Mutations in an antibody Fv modelled against a bacterial helix-turn-helix domain

Target, a helix-turn-helix domain from Pseudomonadota: MIAGREVISSIEALMQARTLYRDANLTLGRLARRAGIPARQISGAINRTTGKNVSQYVNEFRIAEACQLLQSTDKPVAAIMFEAGFQTKSNFNREFRRVTGLSPVEWRQQKSGAA

Starting Fv: VH: QVQLQQSGPGLVKPSGTLSLTCAVSGASVSDSGLWSWVRQSPGRGLEWIGGINSDGDPYYSPSLKSRVTMSVDQPKNQFSLHLTSVTAADTAVYYCARDFLGFSYWGQGTLVTVSS VL: DIQLTQSPSSLSVSVGDRVTITCRASQAIGNALAWYQQKPGKAPKLLLYAASNLQSGVPSRFSGSGSGTDFTLTISSLQPEDFATYYCQHSFDPIFFGGGTKVEIK

Predicted structure:
């Protein structure tokens, strides 16, 4: 039986091509319909491959976009948070630090001046 | 190569049940994808009816949800559509299709006429 | 539900013409839009997915652009085999198709 990496690869392609993570109301059920993959297979593959739950996994795509917007634009952090698919500052700040090790402000300052 | 072959009657009486089957070759219905049905009529164009995944979890169009049932038969490598209480408004060409990053595989289409 | 409005509903054009078809969503759908070509008596054929990605085997004269609510399909130089009806489709919930644009010979 093939490992869950094929399921993960399909979900990654869908996240990148369709920007599903920007939907703040994305549920496992909606993801399963869009992917054409049973919900139990998605949640199992994510957990087995990454050790994360679905919410944490989706948030990593959101944080990756937030990092790009922080680097490439002058938009306020709060605007970037909502554009990436977060609804609350507390969730955004926690997930940002979990994924990058930095606050959003620290990340922008560190990356915008790089040589 | 993935092929979808439709079967089922093309004539259904009013108030009856429309039943169609789609046989899959070159892939398994257990594979990724939403095994789907789309219909087409002059008055409504292309209309998504719904789809079903390999676990049998269905996703139905809200406008048809009360009359639609879909199923997957893994041993036969087939999936099916049942639409109950049909009227003349259900006359259309019915397509099966696989939705996986787009509807890239389609059946040949079946004209279903609802007539006395 | 998120509606898709295609325009124009039909075009009369000549081989070699540049053809532009638009699709407008009633709410933002990111890039979750596909384009299909359909010839009489045949099933639709996927041309583009994710607004601008060309499906394997589709000629490069087809291109797509747009995000959010406004999308276009462009045929840079129409060929005789391109006379067909074109549909847009979004993959939000529930799935919805545009009304179609018939491209026919002048």

Residues are numbered sequentially along each chain. All structures and binding outcomes described here come from computation rather than measurement.

The site is rich in arginine. In the starting model, the light chain meets target A17, R18, R33 and R34, all in helices. The heavy chain lies along the target loop G36–I37–P38 and also reaches R33 and R40. Each mutant is made from the best design so far and compared with it.

1. Light-chain S91→A is computed to be strongly unfavorable. In CDR-L3, the serine hydrogen-bonds to target R18 and, through its backbone, to target R33. Alanine lacks the hydroxyl, and the mutant cannot be placed reliably on the target, which suggests that R18 needs a polar partner here.

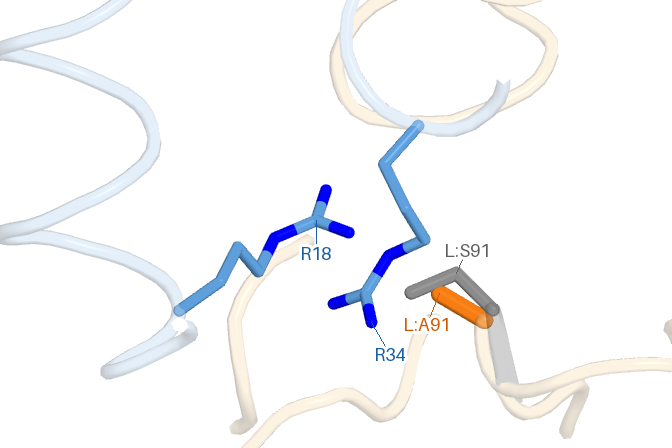
Light-chain S91→A, overlaid on the earlier pose, near target R18 and R34, with the old side chain gray, the new one orange and target residues blue. These views use one predicted model apiece and draw its polar contacts as dashes; the text follows the consensus of the predictions, so the two can differ.

2. With heavy-chain G33→N + L34→W, predicted affinity decreases sharply. In CDR-H1, G33 forms a backbone-to-backbone hydrogen bond with target G36, while L34 only grazes target R33 and G36. No dependable binding mode emerges for the mutant. Added bulk may prevent the backbones from approaching, though either mutation could be responsible.

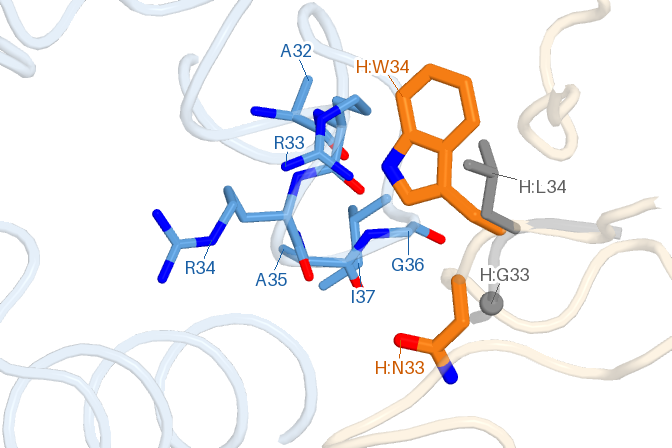
Heavy-chain G33→N + L34→W, overlaid on the earlier pose, beside target A32 through I37.

3. Heavy-chain L34→N + D57→N is expected to reduce affinity greatly, and its placement is uncertain. Both original residues are peripheral, with D57 of CDR-H2 just brushing target P38. Such light contacts do not explain the result; the leucine might instead support the shape of CDR-H1.

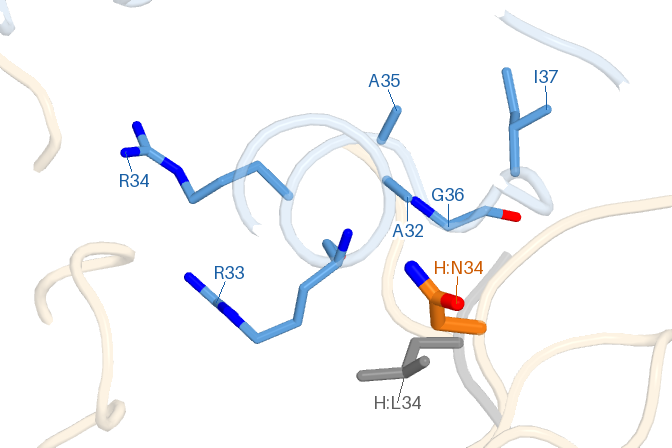
Heavy-chain L34→N, overlaid on the earlier pose, beside target A32 through I37.

4. The modelled interface deteriorates severely with heavy-chain G33→L + light-chain F92→D, leaving no well-defined complex. The first mutation puts a branched side chain where the binder backbone meets target G36. The second removes an aromatic ring that rests against target R34. Their effects cannot be separated.

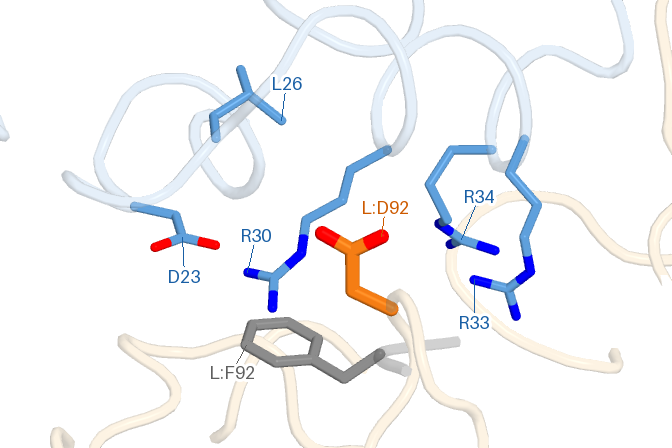
Light-chain F92→D with target R30, R33 and R34.

5. Heavy-chain D55→V + Y59→W is computed to be highly unfavorable. In CDR-H2, D55 lies against target P38 and forms a salt bridge with target R40, while Y59 leans on target R33. Valine cannot keep the salt bridge, and tryptophan needs more room. Either could explain why the mutant finds no settled position.

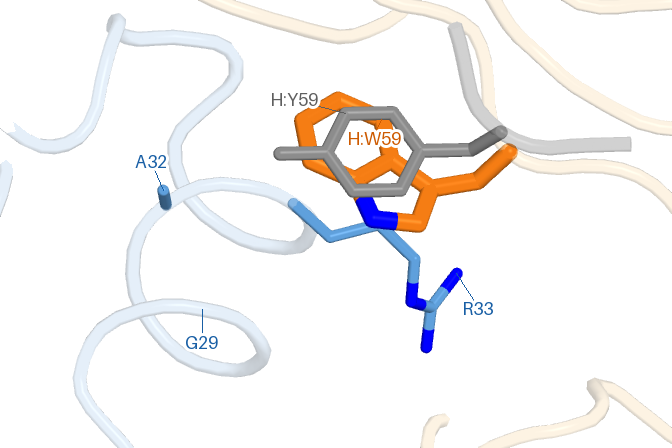
Heavy-chain Y59→W with target G29, A32 and R33.

6. For light-chain S91→E + F92→Q, predicted affinity increases. E91 replaces the serine's hydrogen bond to target R18 with a salt bridge, keeps the backbone bond to target R33 and settles against target R34. Q92 gives up the phenylalanine's contact with R34 and only skims R33. Meanwhile, heavy-chain G33 gains a backbone bond to target A35, and heavy-chain L34 closes on target G36. A carboxylate suits this basic patch and is a plausible source of the gain, but neither mutation is tested alone. Both are carried forward.

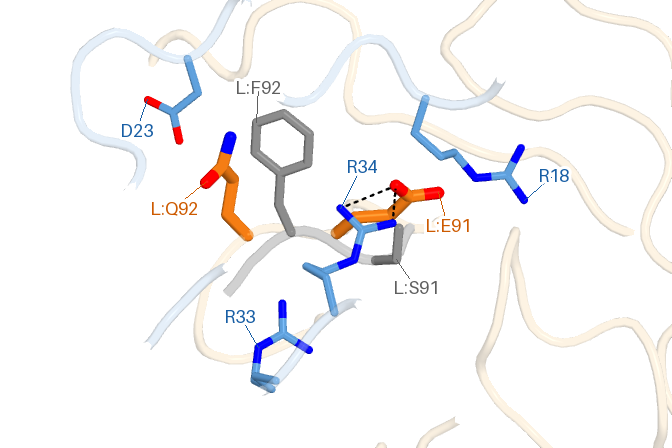
Light-chain S91→E + F92→Q with target R18, R33 and R34.

7. Heavy-chain S32→G + F103→L is expected to reduce affinity substantially. In this design, S32 hydrogen-bonds to target S10 and rests against target I37; glycine keeps only faint contact with target A35–I37. Position 103 in CDR-H3 has no persistent target contact with either side chain, yet heavy-chain F100 loses its contact with target L14, and heavy-chain L101 with target R18. The missing hydroxyl, a shift in CDR-H3, or both may be at work.

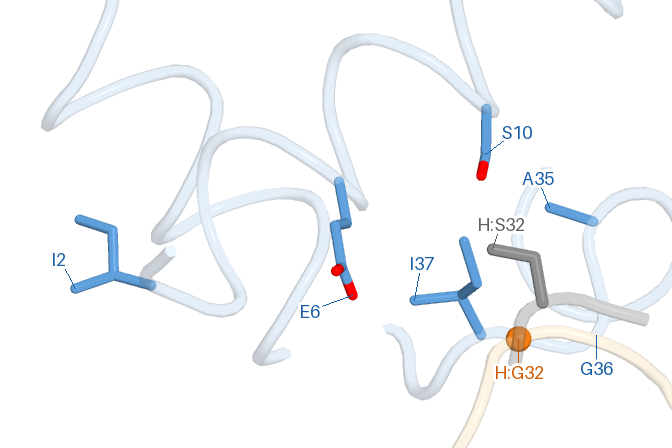
Heavy-chain S32→G with target S10, A35, G36 and I37.

8. The modelled interface improves markedly with heavy-chain S30→P. Position 30 itself stays at the margin, the serine grazing target I2 and the proline grazing target E6. The important changes appear nearby: heavy-chain S32 exchanges its hydrogen bond to target S10 for one to E6, and the backbone of heavy-chain D31 also bonds to E6. Heavy-chain L101 gains contact with target A17. Proline restricts backbone rotation, so it may hold CDR-H1 in a shape that suits E6. The mutant becomes the best design so far.

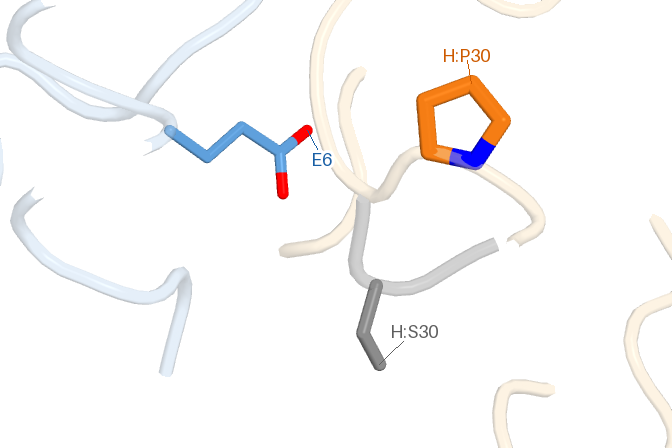
Heavy-chain S30→P near target E6, with the earlier binder overlaid on the new pose.

9. Predicted affinity decreases steeply with heavy-chain G33→R, and no reliable complex is obtained. The glycine now bonds to the backbones of target A35 and G36. This single mutation shows the position to be sensitive in its own right. As with asparagine and leucine, there is probably too little room for a side chain, or the loop needs a conformation that glycine adopts most easily.

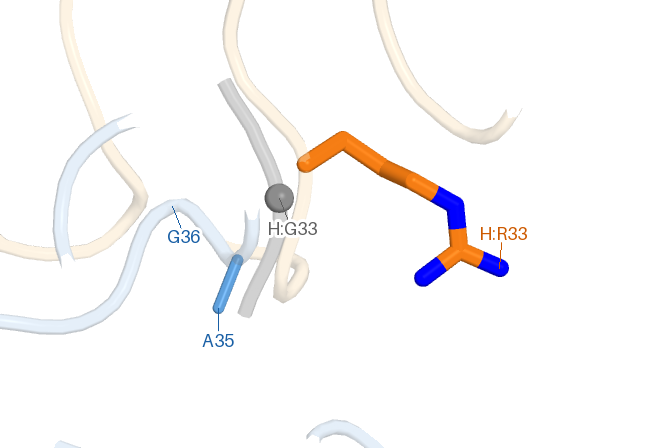
Heavy-chain G33→R with target A35 and G36.

10. Heavy-chain S32→N is computed to be roughly neutral. The serine bonds to target E6 through both backbone and side chain. Asparagine bonds to target S10 instead and keeps the contact with target I37, while heavy-chain D31 loses its backbone bond to E6. One polar arrangement apparently substitutes for another. The serine is retained.

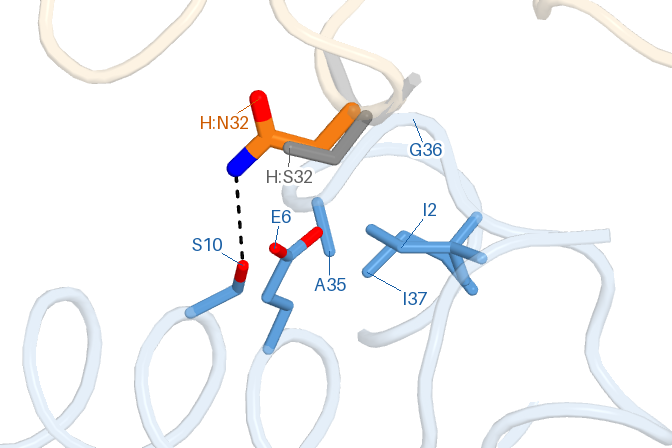
Heavy-chain S32→N with target E6, S10 and I37.

11. Heavy-chain D99→Q is expected to reduce affinity. This CDR-H3 aspartate has no lasting contact with the target, and glutamine only just reaches target R33. Heavy-chain D55 gains a hydrogen bond to target Q41, and light-chain E91 recovers a backbone bond to R33 that is absent from the best design so far. The contacts thus do not explain the decline, which may reflect the loss of negative charge near a basic surface.

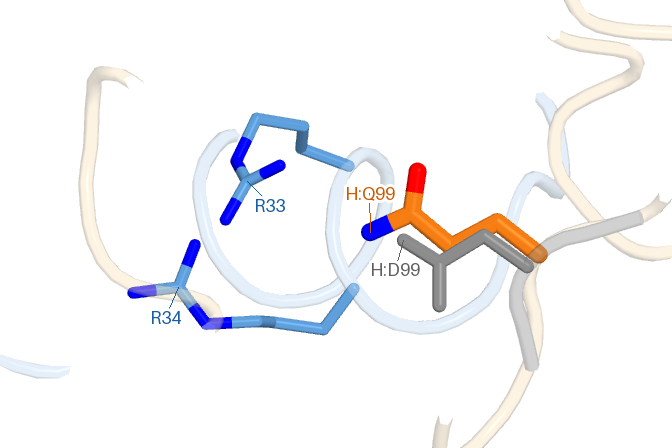
Heavy-chain D99→Q with target R33 and R34.

12. With heavy-chain P30→M + light-chain N31→L, the modelled interface deteriorates considerably. In CDR-L1, N31 hydrogen-bonds to the backbone of target A17 and to target R18, against which it also lies. Leucine's side chain cannot form these bonds and only brushes target R18, T19 and R22. M30 sits loosely by target M1 and I2. Heavy-chain D31 and S32 lose bonds to target E6, consistent with a shaping role for proline, and heavy-chain L101 leaves target A13. New CDR-L3 contacts, including a salt bridge from light-chain D93 to target R30, do not compensate.

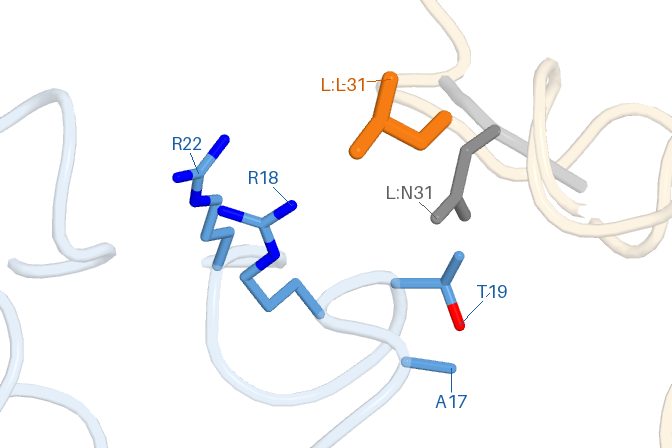
Light-chain N31→L with target A17, R18, T19 and R22.

13. Heavy-chain F100→L is computed to be very unfavorable. The CDR-H3 phenylalanine covers a largely nonpolar patch formed by target S10, A13, L14 and A35. Leucine is also hydrophobic, but the mutant has no trustworthy placement, suggesting that a smaller side chain cannot span the patch.

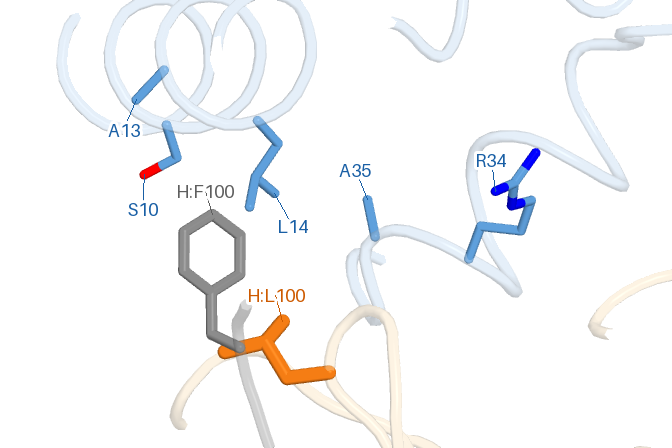
Heavy-chain F100→L with target S10, A13, L14 and A35.

14. For heavy-chain F100→I, predicted affinity decreases by a wide margin. Isoleucine branches closer to the backbone than leucine, and it too yields no well-defined complex in place of the ring's contacts. Together, these mutants imply that the patch needs the size or flat face of phenylalanine as well as its hydrophobicity.

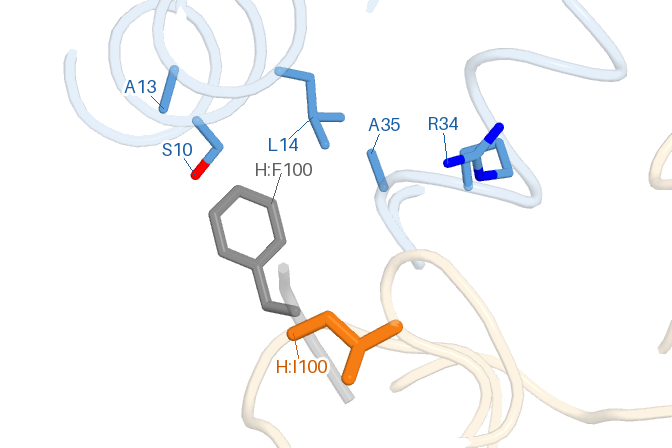
Heavy-chain F100→I with target S10, A13, L14 and A35.

15. Heavy-chain N53→F + D55→E is expected to reduce affinity sharply, and the binding mode becomes uncertain. In CDR-H2, N53 fits against target G36 and P38, while D55 touches P38 and pairs with target R40. Glutamate preserves the charge but extends it farther, and phenylalanine is much larger than asparagine. Crowding around P38 is plausible, though it cannot be assigned to one mutation.

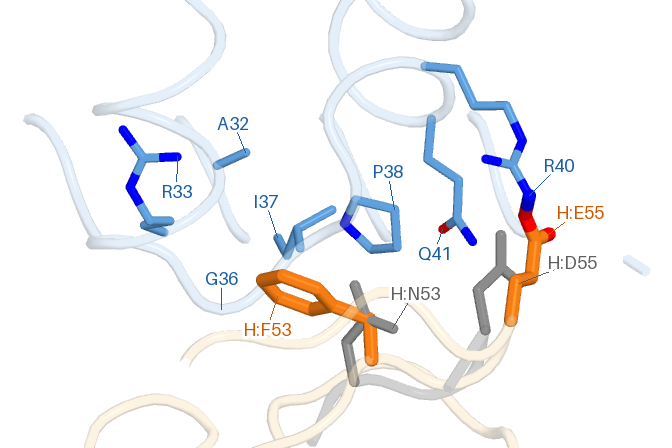
Heavy-chain N53→F + D55→E with target G36, P38 and R40.

16. The modelled interface deteriorates badly with heavy-chain L34→N + S54→I. L34 now rests against target G36, whereas S54 in CDR-H2 has only a glancing contact with target I2. The mutant cannot be positioned with confidence. Every replacement of L34 has accompanied a large predicted loss, but always with a second mutation, so its importance remains an inference.

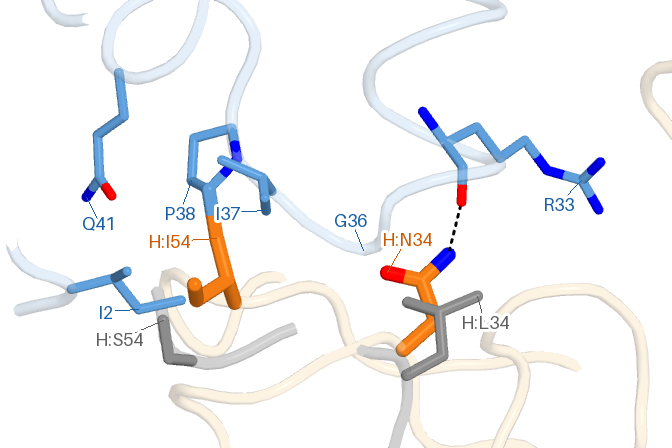
Heavy-chain L34→N + S54→I with target I2, G36, I37 and P38.

17. Light-chain A32→T is computed to be strongly unfavorable. This CDR-L1 alanine lightly touches target R18, and threonine lightly touches target R34 instead. The losses lie elsewhere: heavy-chain D31 and S32 lose bonds to target E6, and heavy-chain L101 parts from target A17. The branched side chain may nudge the whole Fv out of position.

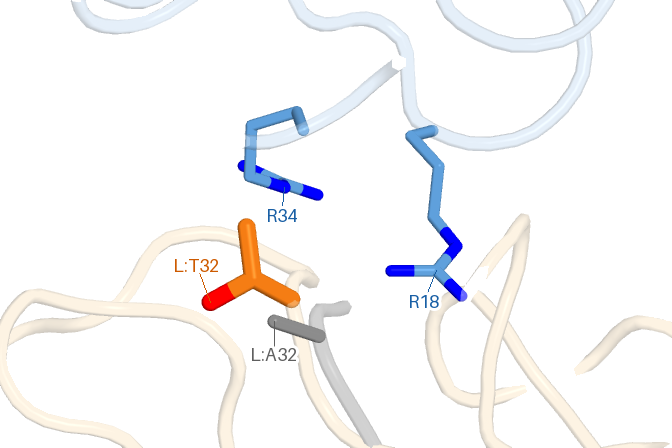
Light-chain A32→T with target R18 and R34.

18. With heavy-chain G33→P + S54→E, predicted affinity decreases drastically, and no reliable placement is found. Proline lacks an amide hydrogen and constrains the backbone, so it could disrupt the glycine's bonds to target A35 and G36. Glutamate at position 54 adds length and charge near target I2 and may also contribute.

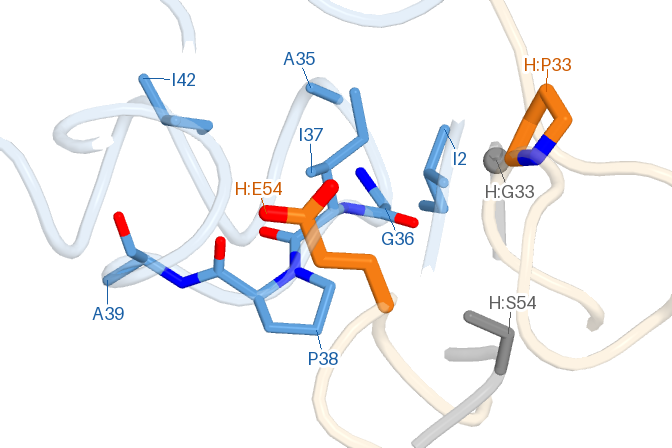
Heavy-chain G33→P + S54→E, overlaid on the earlier pose, with target I2, A35, G36 and P38.

The best design overall is mutant 8, which carries heavy-chain S30→P and light-chain S91→E + F92→Q. Its interface is modelled with confidence, and its predicted affinity is far higher than that of the starting Fv.

Final Fv: VH: QVQLQQSGPGLVKPSGTLSLTCAVSGASVPDSGLWSWVRQSPGRGLEWIGGINSDGDPYYSPSLKSRVTMSVDQPKNQFSLHLTSVTAADTAVYYCARDFLGFSYWGQGTLVTVSS VL: DIQLTQSPSSLSVSVGDRVTITCRASQAIGNALAWYQQKPGKAPKLLLYAASNLQSGVPSRFSGSGSGTDFTLTISSLQPEDFATYYCQHEQDPIFFGGGTKVEIK

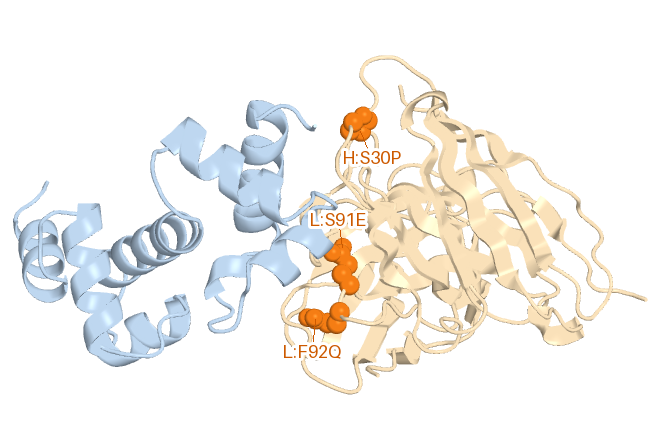
The final complex, with the target pale blue, the binder pale orange and side chains that differ from the start as orange spheres.

Against this target, the predictions favor acidic and polar partners for the arginines. Light-chain E91 and N31 engage target R18, light-chain D93 and heavy-chain Y59 engage target R33, and heavy-chain D55 pairs with target R40, although these residues are not individually tested in the final design. The nonpolar helical patch around target A13 and L14 favors phenylalanine at heavy-chain 100, with heavy-chain L101 extending the contact to target A17.

The target loop appears to call for close backbone contact, supplied by glycine at heavy-chain 33, with heavy-chain L34 and N53 fitting alongside. Proline at heavy-chain 30 is favored, probably because it presents the following residues to target E6. Heavy-chain 32 accepts a small hydrogen-bonding side chain, either serine or asparagine.

The predictions argue against replacing heavy-chain G33, substituting leucine or isoleucine for heavy-chain F100, or removing the polar groups that face target R18. They also favor keeping light-chain A32 small and heavy-chain D99 acidic, even though both make little or no direct contact with the target.